The target is a Ferritin/DPS protein domain-containing protein from Candidatus Tectomicrobia.

Target sequence: MAASQKTYRYKDQTFGSEREMVMHLLDDYRCVEGFAAQYLGAWKAISKEACVTGGLRTVCGREQLHADLLEARLRELGGTPQCKVPEERLAEMDYYGSEDHSDIEKLGKIASRLQEPEKVLQFLSQAIEQIDEDRDTRELLATILDDERSTIQWVLASWEDLKPQA

Starting minibinder sequence: MSLKDIILEKLKKFESIENEEEQEEMFEEIRDLVRSSIKEGSGGNFRELLKLYKRLFRRFRRR

The predicted pose of the binder on its target:
Amino acid sequence: MAASQKTYRYKDQTFGSEREMVMHLLDDYRCVEGFAAQYLGAWKAISKEACVTGGLRTVCGREQLHADLLEARLRELGGTPQCKVPEERLAEMDYYGSEDHSDIEKLGKIASRLQEPEKVLQFLSQAIEQIDEDRDTRELLATILDDERSTIQWVLASWEDLKPQA
Amino acid sequence: MSLKDIILEKLKKFESIENEEEQEEMFEEIRDLVRSSIKEGSGGNFRELLKLYKRLFRRFRRR
Repeated sequence: MAASQKTYRYKDQTFGSEREMVMHLLDDYRCVEGFAAQYLGAWKAISKEACVTGGLRTVCGREQLHADLLEARLRELGGTPQCKVPEERLAEMDYYGSEDHSDIEKLGKIASRLQEPEKVLQFLSQAIEQIDEDRDTRELLATILDDERSTIQWVLASWEDLKPQA
Repeated sequence: MSLKDIILEKLKKFESIENEEEQEEMFEEIRDLVRSSIKEGSGGNFRELLKLYKRLFRRFRRR
């Protein structure tokens, strides 16, 4: 009976080794973070509310550097970027970059997806828990997790401050 | 002077800036230099890049 075998999970996929999970995660998540930086950058460029513009500068910069660091680690481990943003996601660039939608509308749309922060971040926290050998990747992901908690808190607080009251 | 040394020098100056607009300008400059360091194919220095990133964002924690 093989009682010591271990499998690794990232989102809805299973891997036979820590390295296989890590290589997939680094490629997938750099793609996700890089695209977030793009549509948040488009929003930042036309944002009208000063408190929203200020927060977007910080968040957009963090998302971009997260993507850059994830790619750097991927390449250090011998991988190359393969994941691409699905074409249907390009509508997010149009939405957040459009003056037809207010900062308040855009905040509300994002905030509606973030009402349970730890559930939203569970894919990341579960991946971190599985990493024992690759301490550099583990430290990177823990740093990103902390930053993502701060980003979510900023979004939710901004939405509470600016949302219609009655 | 290496790119890393330039980044470290600018981080020291960034720590002393109190004007909000100057802070943002220096932050963006350092961020772009960190991105350039990554793109130069400096994969063998990942730990140092992560340290620079953490130092860059230290000021944004709990003002």

All structures and binding effects here are computed, not measured.

## Candidate 1

Problem: The binder's Arg35 rests against target Gln64 and forms a salt bridge with Asp68, while its Arg47 pairs with target Asp136. In what direction, if any, would R35T and R47S move predicted binding?

Solution: Downward, so the starting design remains the current lead. Thr35 hydrogen-bonds to Asp68, and Ser47 only grazes Asp136. Short, neutral side chains probably cannot replace two charge pairs.

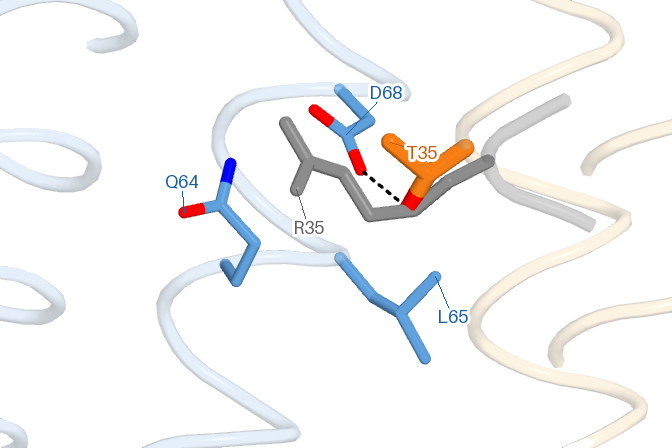
R35T beside target Gln64, Leu65 and Asp68, with the old side chain gray, the new one orange and target residues blue. Here and below, any dashes link polar atoms that lie close in one sampled model; the text goes by what most predictions agree on, which may be fewer bonds.

## Candidate 2

Problem: The binder's loop residue Asn45 brushes target Glu76, and its Phe60 leans on target Thr58. Is modelled binding better after N45Y and F60Y, or not?

Solution: It is worse. Both tyrosines keep the old contacts, but elsewhere binder Arg61 loses its salt bridge to target Asp147 and binder Phe57 leaves target Leu65. Those shifts may outweigh the contacts gained.

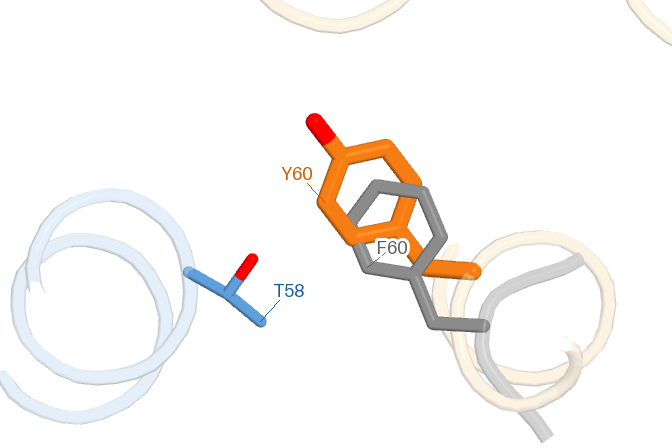
F60Y beside target Thr58.

## Candidate 3

Problem: Glu24, in the binder's second helix, forms a salt bridge with target Arg57. How does computed binding shift, if at all, with E24G?

Solution: It shifts upward, and this becomes the current lead. Gly24 hardly reaches Arg57, but binder Phe27 now settles against target Arg57 and Thr58, and binder Glu28 pairs with target Lys44. Removing the side chain may let these neighbours fit better.

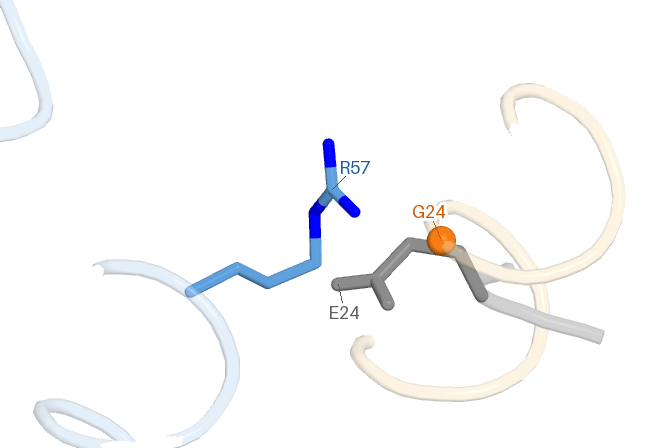
E24G beside target Arg57.

## Candidate 4

Problem: The binder's Phe27 covers target Arg57, Thr58 and Gly61. Its Lys54 pairs with target Glu139 and touches Thr143. Does the F27Q, K54Y variant show enhanced predicted affinity over the current lead?

Solution: No, it is greatly diminished. Gln27 makes no lasting contact, and Tyr54 keeps Thr143 without the salt bridge. Either the lost ring or the lost charge could be responsible.

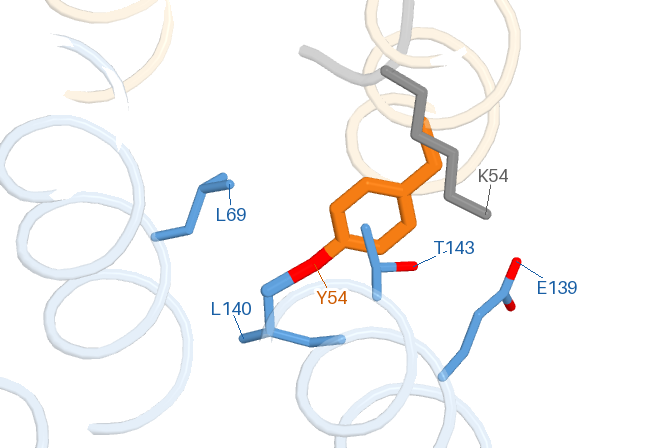
K54Y beside target Leu69, Glu139, Leu140 and Thr143.

## Candidate 5

Problem: The binder's Ile38 lies against target Asp68 and Leu69, and its Arg47 pairs with target Asp136. What verdict would you give I38V with R47Y?

Solution: Very unfavourable; predicted binding drops sharply. Val38 loses Leu69, and Tyr47 only skims target Asp136 and Glu139. The pair gives up both nonpolar contact and a positive charge beside an acidic patch, and both may matter.

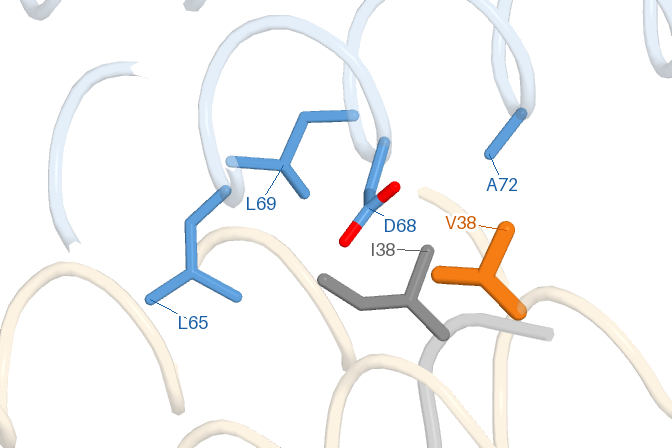
I38V beside target Leu65, Asp68, Leu69 and Ala72.

## Candidate 6

Problem: The binder's Gly24 hardly meets target Arg57, while its Phe27 spans Arg57, Thr58 and Gly61. Does the G24E, F27Q variant hold the target more tightly in the model?

Solution: Seemingly not; its grip loosens. Glu24 regains its salt bridge, but Gln27 again finds no stable partner. Reversing the helpful E24G could itself explain the decline, so the cost of losing the ring stays uncertain.

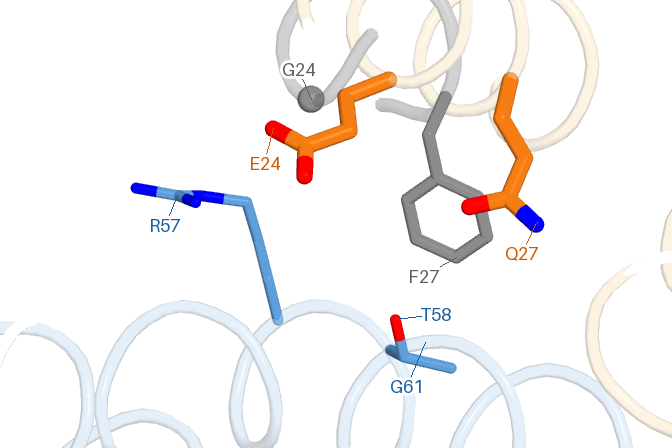
F27Q and G24E beside target Arg57, Thr58 and Gly61.

## Candidate 7

Problem: In the binder's third helix, Leu50 touches target Glu139, Leu140 and Thr143. Binder Tyr53 nestles among target residues including Leu65 and Leu69, hydrogen-bonding to His66 and Asp147. Which way, if any, would L50I and Y53W move predicted binding?

Solution: Far downward. Ile50 loses Thr143. Trp53 keeps the Asp147 bond and reaches target Leu140 and Ile144, but gives up Arg62, Leu65 and the His66 bond. The larger ring may fit poorly between the target's helices.

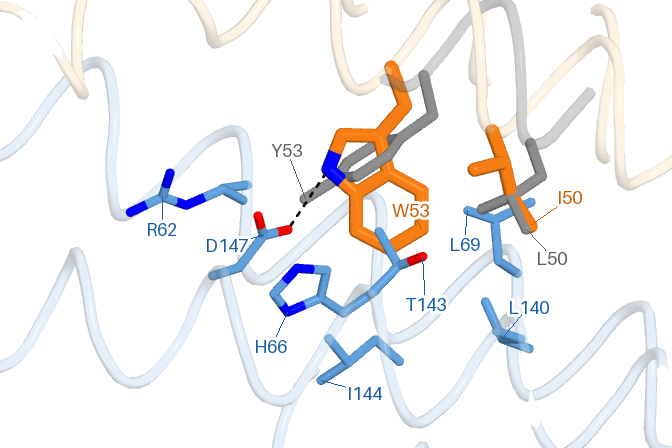
Y53W and L50I beside target residues including His66, Leu69, Thr143 and Asp147.

## Candidate 8

Problem: The binder's Arg31 touches target Leu65 but sits near the similarly charged Lys44. Its Phe57 lies over target Thr58, Arg62 and Leu65. Is computed binding better after R31Y and F57I?

Solution: No, much worse. Tyr31 removes the charge conflict and touches Gly61 and Leu65, but Ile57 leaves its patch and merely grazes target Thr143 and Asp147. Losing the phenylalanine's broad face is the likelier cause, though neither swap is tested alone.

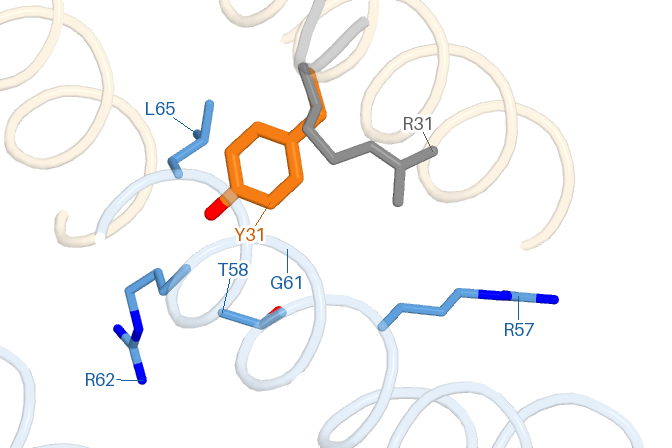
R31Y beside target Arg57, Thr58, Gly61, Arg62 and Leu65.

## Candidate 9

Problem: The binder's Glu28 forms salt bridges with target Lys44 and Arg57. How does predicted binding shift, if at all, with E28D?

Solution: It stays about level, and the current lead keeps Glu28. The shorter Asp28 retains only the Arg57 bridge, while binder Arg31 is no longer close to Lys44. These changes may cancel, or one bridge may suffice.

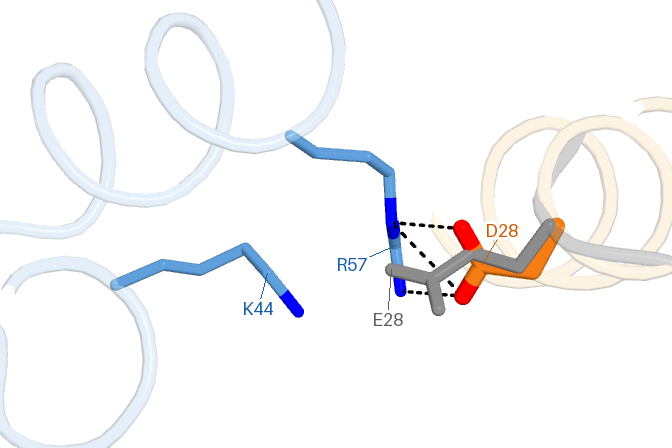
E28D beside target Lys44 and Arg57.

## Candidate 10

Problem: The binder's Arg47 pairs with target Asp136, and its Phe60 touches target Thr58. Do R47L and F60I enhance modelled affinity?

Solution: No, they diminish it greatly. Ile60 still meets Thr58, while Leu47 lies against target Asp136 and Glu139 with no charge to offer. This third unsuccessful replacement of Arg47 suggests that its charge matters, although each came with another swap.

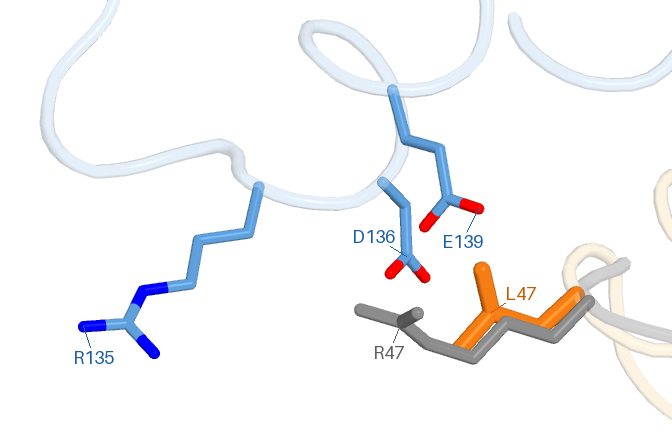
R47L beside target Arg135, Asp136 and Glu139.

## Candidate 11

Problem: The binder's Ile38 touches target Asp68 and Leu69. What is your verdict on I38V alone?

Solution: Unfavourable; predicted binding goes down. One carbon shorter, valine keeps Asp68 but misses Leu69, which probably explains the loss. Candidate 5 falls further, implying an added cost from R47Y.

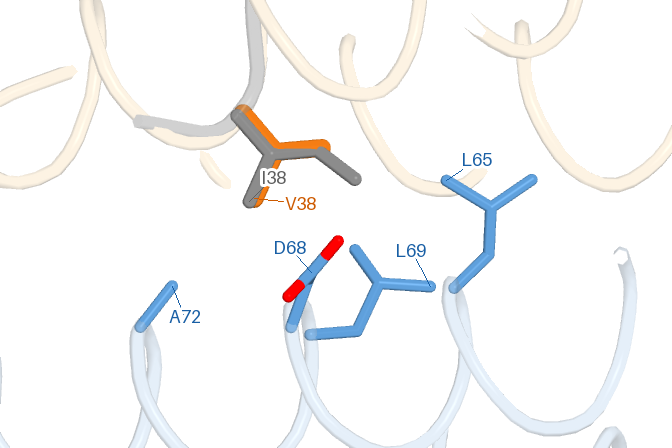
I38V beside target Leu65, Asp68, Leu69 and Ala72.

## Candidate 12

Problem: The binder's Arg31 touches target Leu65 near Lys44, and its Ile38 meets target Asp68 and Leu69. Does the R31H, I38V variant hold on more tightly in the model?

Solution: Seemingly yes, and both swaps enter the current lead. His31 hydrogen-bonds to the backbone of target Gly61 and fits against Gln64 and Leu65, while Val38 now reaches Leu69. Since I38V alone hurts, R31H appears to drive the gain, probably by trading charge repulsion for a hydrogen bond.

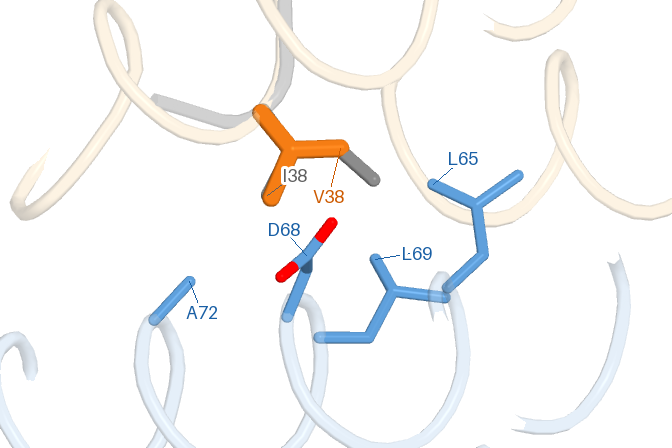
I38V beside target Leu65, Asp68, Leu69 and Ala72.

## Candidate 13

Problem: The binder's Glu28 pairs with target Lys44 and touches Arg57, while its loop residue Arg62 has no regular partner. In what direction, if any, would E28K and R62K move computed binding?

Solution: Steeply downward. Neither lysine makes a persistent contact. The likely cause is the charge reversal at position 28, which breaks a salt bridge and puts a positive group near two others.

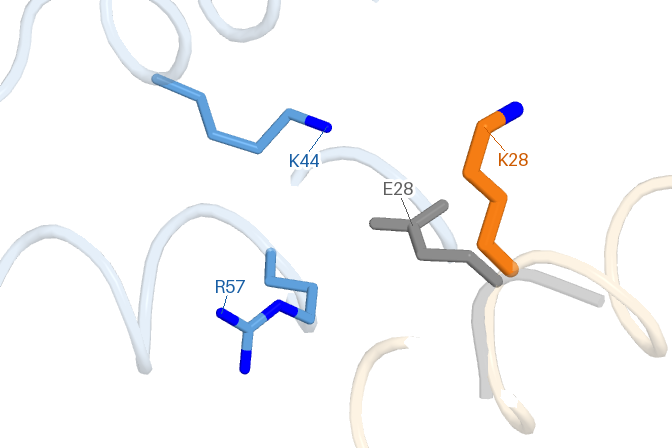
E28K beside target Lys44 and Arg57.

## Candidate 14

Problem: The binder's Phe27 rests on target Arg57, and its Phe57 covers target Thr58, Gly61, Arg62 and Leu65. Is predicted binding better after F27E and F57T, or not?

Solution: It is worse. Glu27 hydrogen-bonds to target Thr58 and Thr57 to target Asp147, but both old contact patches are lost. The new polar links apparently do not make up for two aromatic rings.

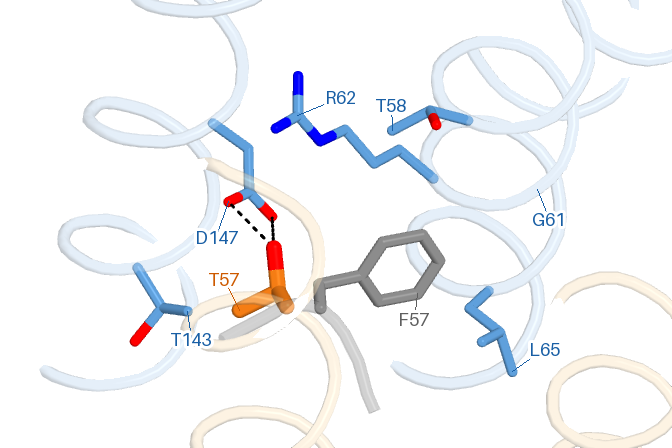
F57T beside target Thr58, Gly61, Arg62, Leu65, Thr143 and Asp147.

## Candidate 15

Problem: The binder's Glu28 pairs with target Lys44, and its Phe46 sits against target Leu69, Arg73 and Leu140. How does modelled binding shift, if at all, with E28K and F46W?

Solution: It shifts far downward. Lys28 again lacks a partner, Trp46 loses Arg73, and binder Tyr53 slips off target Leu69 and Thr143. Charge reversal may explain much of this, leaving the tryptophan's share unknown.

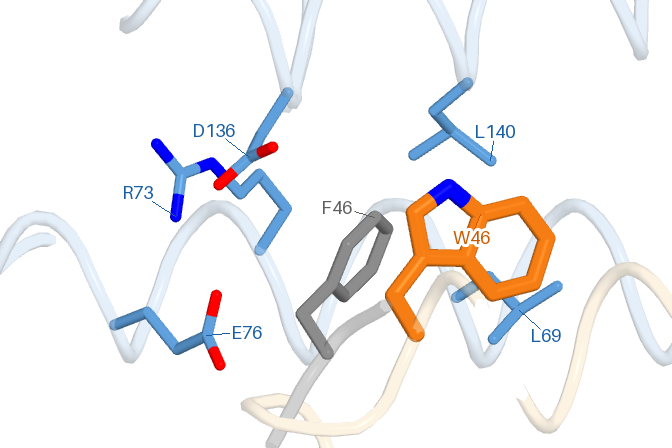
F46W beside target Leu69, Arg73, Glu76, Asp136 and Leu140.

## Candidate 16

Problem: The binder's Val34 touches target Leu65. Does V34I enhance predicted affinity over the current lead?

Solution: No, it diminishes it. Ile34 still touches Leu65, and binder Arg47 even gains a salt bridge to target Glu139. The contacts do not explain the decline.

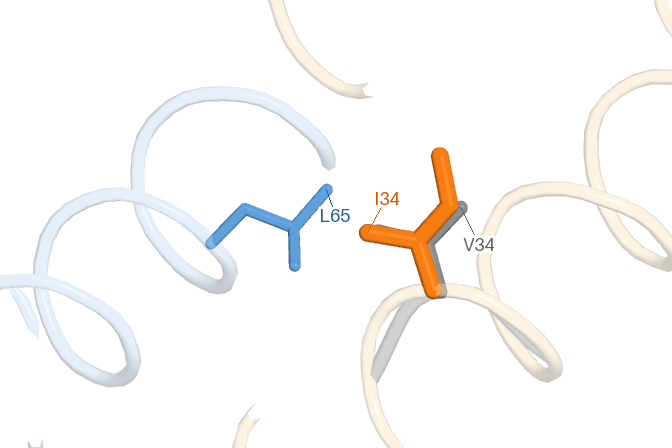
V34I beside target Leu65.

## Candidate 17

Problem: The binder's Leu50 meets target Glu139, Leu140 and Thr143. Its Tyr53 touches target Leu65, Leu69 and Thr143 and hydrogen-bonds to His66 and Asp147. What verdict would you give L50I with Y53H?

Solution: Favourable; predicted binding goes up, and both swaps are kept. Ile50 preserves leucine's contacts, while His53 touches target Arg62 and Leu69 and retains the Asp147 bond. Binder Ser42 gains a hydrogen bond to target Glu76, and binder Phe46 reaches target Ala72 and Asp136. The smaller ring may let the helix settle better than tryptophan does in candidate 7, though neither swap is isolated.

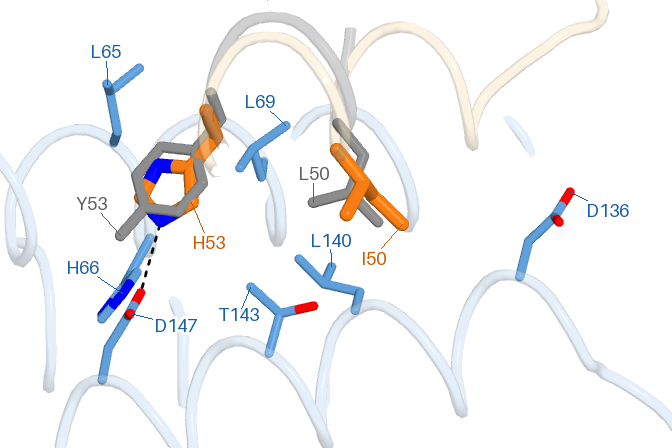
Y53H and L50I beside target residues including His66, Leu69, Leu140, Thr143 and Asp147.

## What the target wants

Candidate 17 is the best design overall. It carries E24G, R31H, I38V, L50I and Y53H, with a confidently modelled interface and far better predicted binding than the start.

Final sequence: MSLKDIILEKLKKFESIENEEEQGEMFEEIHDLVRSSVKEGSGGNFRELIKLHKRLFRRFRRR

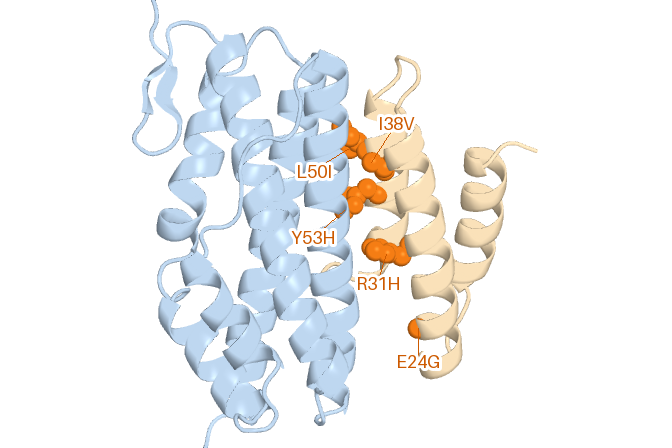
The final complex, with the target pale blue, the binder pale orange and side chains that differ from the start as orange spheres.

The predictions favor a nonpolar core supplied by the binder's second and third helices. Binder Phe27 and Phe57 cover the target's Arg57 to Leu65 stretch, Val34 and Val38 meet Leu65 and Leu69, and Phe46 and Ile50 meet Leu140. Valine at 38 is favored only alongside His31.

They also favor compact hydrogen-bonding rings at binder positions 31 and 53, facing the target's Gly61 backbone and Asp147, and glycine over glutamate at 24. Around this core, charges should complement the target: an acid at binder position 28 for Lys44 and Arg57, and arginines at 35 for Asp68 and at 47 for Asp136 and Glu139.

The changes to avoid are a positive charge at binder position 28, a neutral residue at 47, loss of the rings at 27 and 57, and extra bulk at 34 or 53. Most of these come from paired swaps, so their individual predicted costs remain uncertain.